Designing a nanobody against an HTH domain-containing protein

A glutamate on one of the target's helices sits at the center of this site, with polar and nonpolar nanobody side chains gathered around it. The target is an HTH domain-containing protein from Salinibaculum. All structures and binding effects here are model predictions, and experiments might show otherwise.

Target sequence: MSETQTKMAETELEGESEAVRMVLWTRRPVCGPRTDVIDRLSSMRADGTIGSFTVETWPDEVAISEHTEHARVVEVYKEYLLWAEEHNLSITPPFERRTATSLVGGTEDVLTVPIMCLAVYDNGLSGVYPCTSEHRTWSVTDYLDAYERAGGRPATAENEVESPVYES

Starting nanobody: QVQLVESGGGLVQPGGSLRLSCVDSRSDLDNYIPNWYRQAPGKERELVAALVGDGIAAYADSVKGRFTISRDNAKNTVYLQMRDLKPEDTAVYYCNLKDLSTKRREPWGQGTQVTVSS

Numbering runs sequentially along each chain rather than following an antibody scheme. The central glutamate is the target's Glu85, which takes a hydrogen bond from binder Asn35 in CDR1 and salt bridges from Lys98 and Arg105 in CDR3. The binder's Leu47, Val52, Ile56 and Ala58 lie along the same helix. Each design is made from, and compared with, the best so far, called the working design.

When it comes to I56N, predicted binding gets much worse. In CDR2, Ile56 rests against the target's Tyr77, Lys78 and Arg97, whereas asparagine yields no reliable pose. These target side chains have polar tips but substantial nonpolar surfaces, which a short amide probably covers poorly.

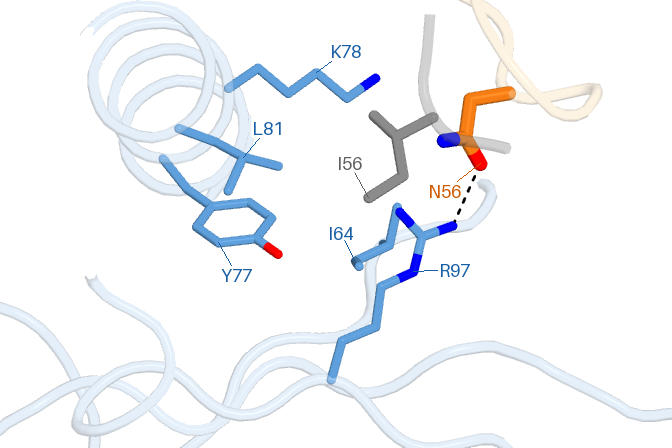
I56N near target Tyr77, Lys78 and Arg97, with the old side chain gray, the new one orange and target residues blue. Throughout, dashed lines are the polar contacts of just the one model drawn; the text follows the consensus of the predictions, so the two can differ.

Once V52N is in the sequence, predicted affinity is far lower. Val52, also in CDR2, lies against the target's Leu81 and Glu85, and the mutant cannot be placed with confidence. Burying an amide beside leucine would likely cost hydrogen bonds to water without replacing them.

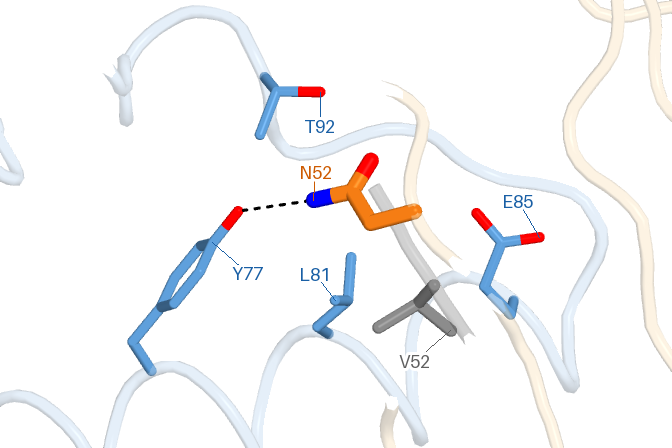
V52N near target Leu81 and Glu85.

As for L100I, the binder is predicted to bind better. Neither side chain at this CDR3 position keeps a steady hold on the target, so the contacts do not explain the gain. Isoleucine, which branches closer to the backbone, may subtly restrict the loop. This becomes the working design.

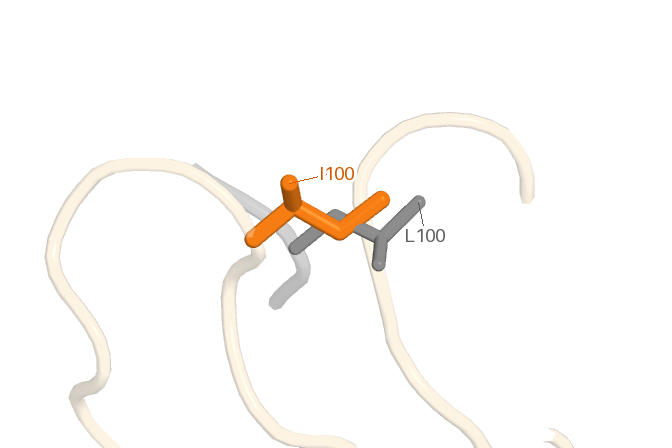
L100I, with no target residue close enough to draw.

With S101R + K103T, both in CDR3, modelled binding gets worse. Beforehand, Ser101 has no lasting target contact and Lys103 only grazes the target's Asn88. The double mutant has no dependable pose, and the loss cannot be assigned to either mutation.

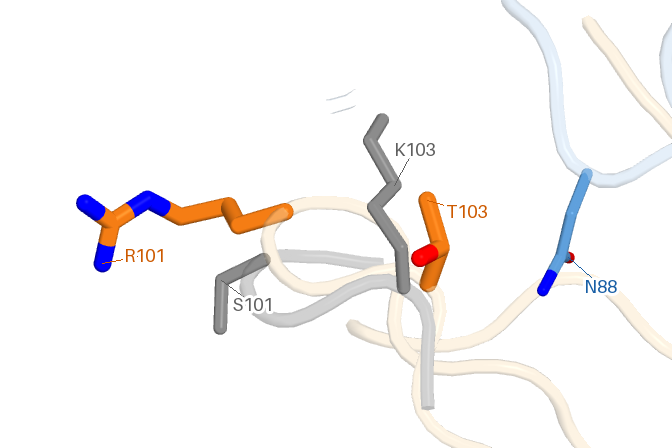
S101R + K103T near target Asn88.

Once N35R + I56L is introduced, expected affinity is lower. Arg35 replaces asparagine's hydrogen bond with salt bridges to the target's Glu85 and Glu86, while Leu56 keeps isoleucine's packing partners. Binder Tyr37 and Arg105 also reach Glu86, but Lys98 loses its salt bridge to Glu85. The new arginine may crowd out that lysine, or leucine may fit less snugly; the pair leaves this open.

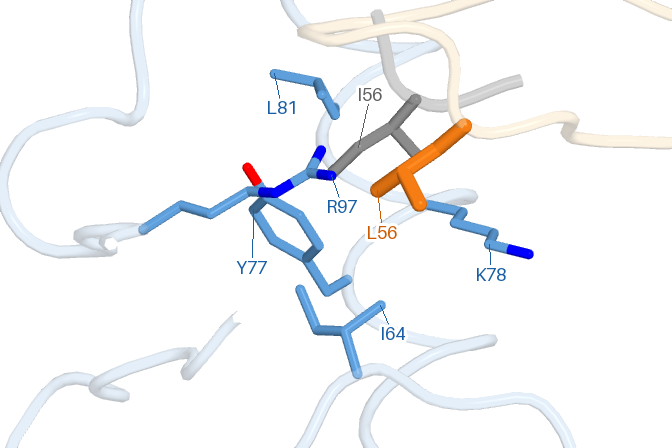
I56L near target Tyr77, Lys78 and Arg97.

As for K98R + K103T, the binder ends up with better predicted binding. Arg98 gives up lysine's hydrogen bond to the target's Asn88, but both lies against Glu85 and forms a salt bridge with it. Thr103 now nestles against the target's Asn88 and Glu134, hydrogen-bonding to the latter. Either mutation could contribute, and both enter the working design.

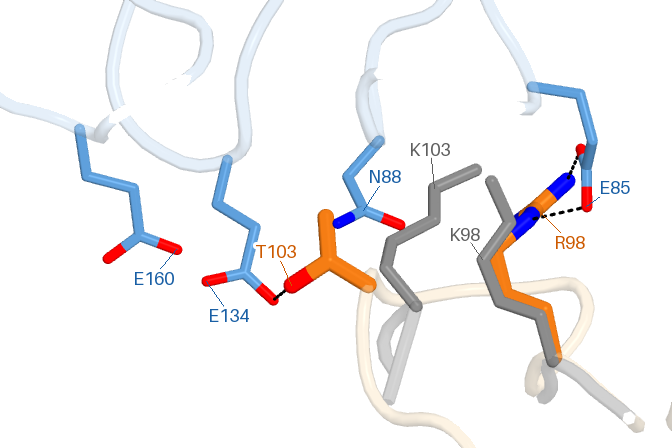
K98R + K103T near target Glu85, Asn88 and Glu134.

When it comes to Y59F, computed binding stays about where it was. Either ring at this CDR2 position only brushes the target's Leu82, so the hydroxyl seems to matter little. The working design keeps tyrosine.

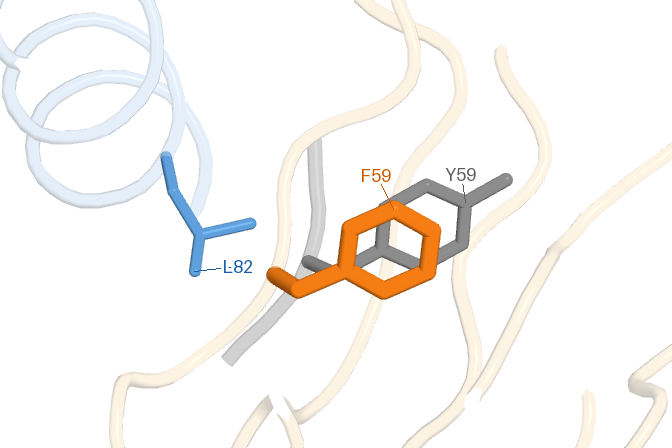
Y59F near target Leu82.

With T103I in the sequence, predicted affinity is lower. Isoleucine still contacts the target's Asn88 and Glu134 and adds Ser133, but it cannot donate threonine's hydrogen bond to Glu134. Both side chains branch at the beta carbon, which suggests that the hydroxyl is worth more here than extra nonpolar bulk.

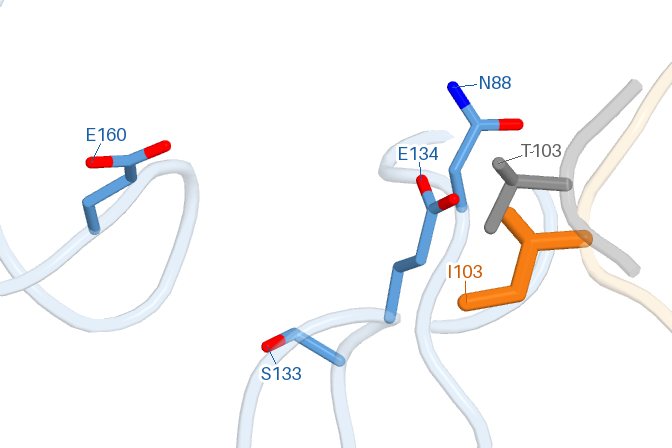
T103I near target Asn88, Ser133 and Glu134.

As for I33G + I56A, the binder is expected to bind far worse. Ile33 in CDR1 makes only glancing contact with the target's Glu85, while Ile56 leans on Arg97, and no reliable pose survives their replacement. Lost nonpolar bulk at position 56 would agree with the I56N result, but glycine could also loosen CDR1.

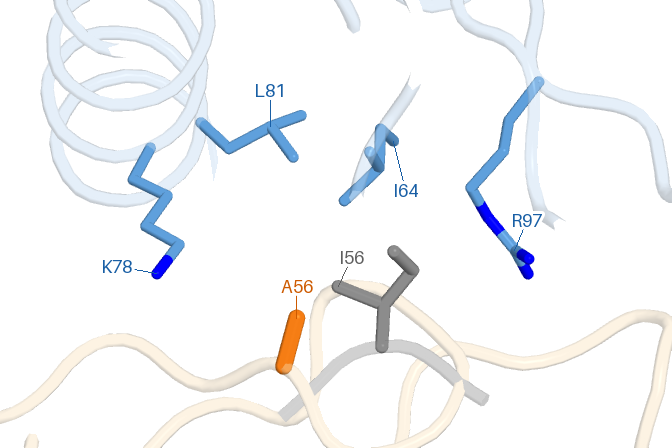
I56A near target Lys78, Leu81 and Arg97.

When it comes to I33V, predicted binding improves. Valine skims the target's Glu85 just as isoleucine does, so no new contact accounts for the result. It may simply fit better while retaining the beta branch that glycine lacks. Val33 joins the working design.

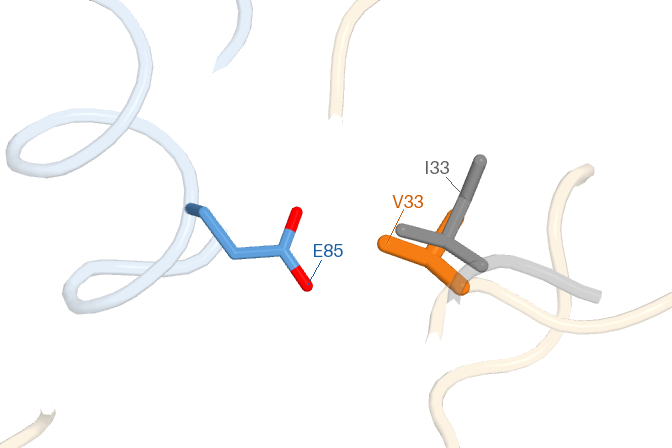
I33V near target Glu85.

Once S101R + E106T is in place, modelled affinity is essentially unchanged. Arg101, like serine, stays clear of the target, and Thr106 in CDR3 makes slight new contact with the target's Tyr166 and Glu167. Binder Tyr32 gains a hydrogen bond to Glu167, and Arg105 meets the target's Pro164. However, binder Asp99 comes near the like charge of Glu167, and Thr103 stops packing against Asn88. These effects may cancel, and neither mutation is kept.

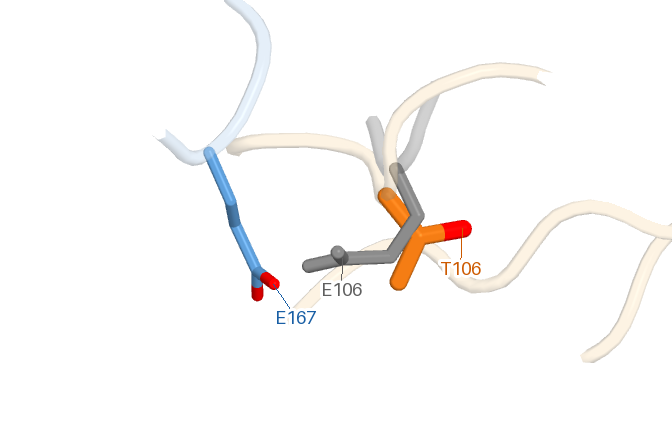
E106T near target Glu167.

As for V52A, predicted binding ends up worse. Alanine still touches the target's Leu81 but no longer reaches Glu85, and the pose shifts. Binder Val33 and Ala50 settle against Glu85, and Asp54 hydrogen-bonds to Tyr77. Meanwhile, the Gly53 backbone loses its hydrogen bond to the target's Arg97, and Thr103 loses both its Asn88 packing and its bond to Glu134. Together with V52N, this suggests that position 52 needs valine's size as well as its nonpolar character.

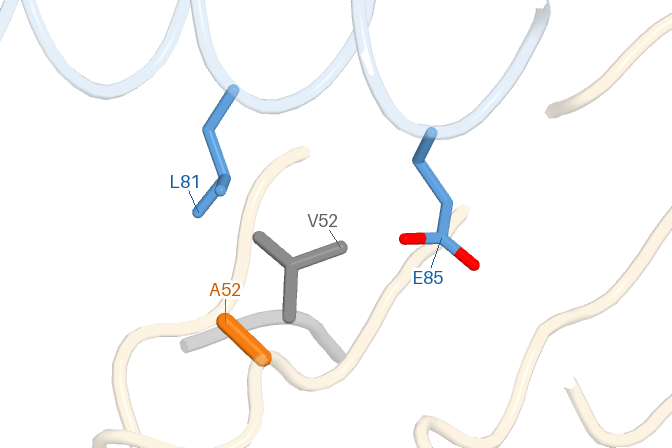
V52A near target Leu81 and Glu85.

With G55T, computed binding stays much the same. Glycine in CDR2 has no steady contact, whereas threonine hydrogen-bonds to the target's Asp109 through both backbone and side chain. The pose moves, bringing Ile56 against the target's Ile64 and Thr103 against Leu89. In exchange, Asn35 and Val52 stop packing against Glu85, Gly53 loses its bond to Arg97, and binder Arg71 approaches that like charge. The trade appears even, and glycine stays.

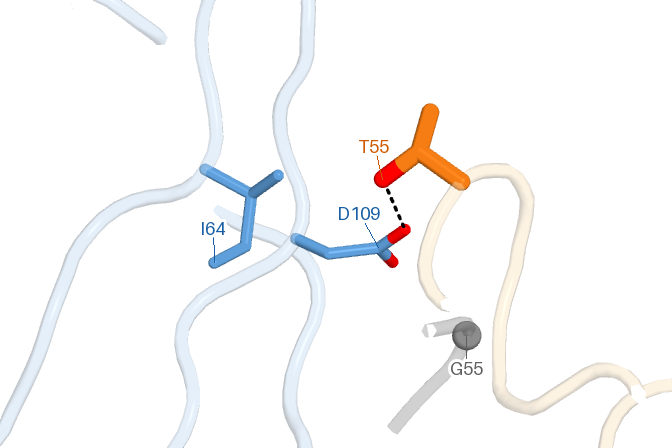
G55T near target Ile64 and Asp109, with the old binder laid onto the new pose.

Once R98K restores the original lysine, predicted affinity is far lower. The salt bridge to the target's Glu85 remains, but the packing against it goes, as do Thr103's contact with Asn88 and hydrogen bond to Glu134. This isolates the value of Arg98: charge alone is not enough, and its broad, flat guanidinium group may help position CDR3. Such a dependence could also explain why K103T brings no benefit in the earlier pair with S101R, where Lys98 is present.

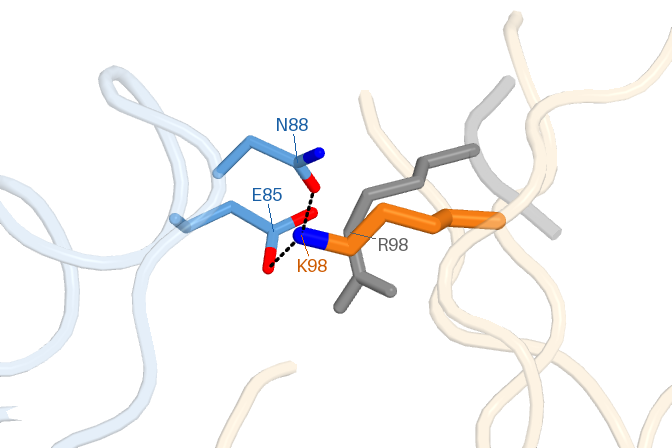
R98K near target Glu85 and Asn88.

As for D99L, the binder is predicted to bind about as well as before. Neither residue at this CDR3 position engages the target consistently, which may be why so different a side chain is tolerated. Aspartate stays.

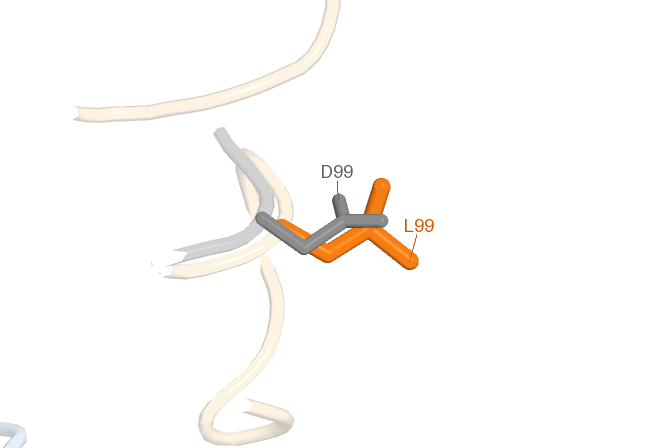
D99L, with no target residue close enough to draw.

The best design overall carries I33V + K98R + L100I + K103T. It is predicted to bind far better than the starting nanobody, and its interface is modelled with confidence.

Final nanobody: QVQLVESGGGLVQPGGSLRLSCVDSRSDLDNYVPNWYRQAPGKERELVAALVGDGIAAYADSVKGRFTISRDNAKNTVYLQMRDLKPEDTAVYYCNLRDISTTRREPWGQGTQVTVSS

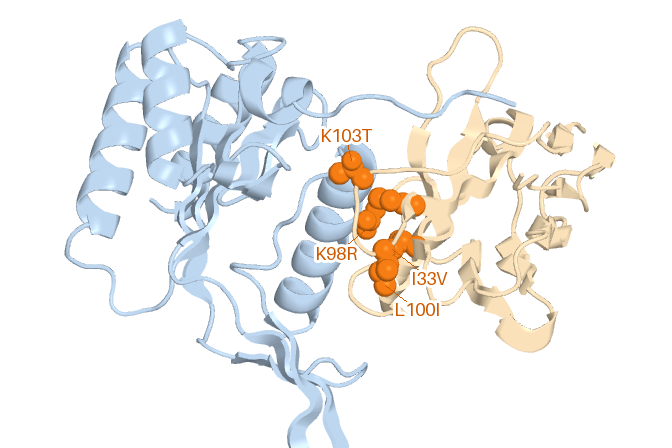
The final complex, with the target pale blue, the binder pale orange and side chains that differ from the start as orange spheres.

The predictions favor a binder that surrounds the target's Glu85 with a hydrogen bond from Asn35 and salt bridges from Arg98 and Arg105, with arginine strongly preferred over lysine at 98. They favor nonpolar cover along the helix, with Val52 against Leu81, Ile56 against Tyr77, Lys78 and Arg97, and the untested Leu47 and Ala58 against Leu82. At binder position 103, a small hydrogen-bond donor suits the target's Glu134, at least alongside Arg98. Val33 and Ile100 are also preferred, for reasons their contacts do not reveal.

The predictions argue against asparagine at 52 or 56, a smaller side chain at 52, and a purely nonpolar one at 103. Added salt bridges or hydrogen bonds bring no predicted gain in these designs when they come at the cost of established contacts around Glu85, Arg97 and Asn88.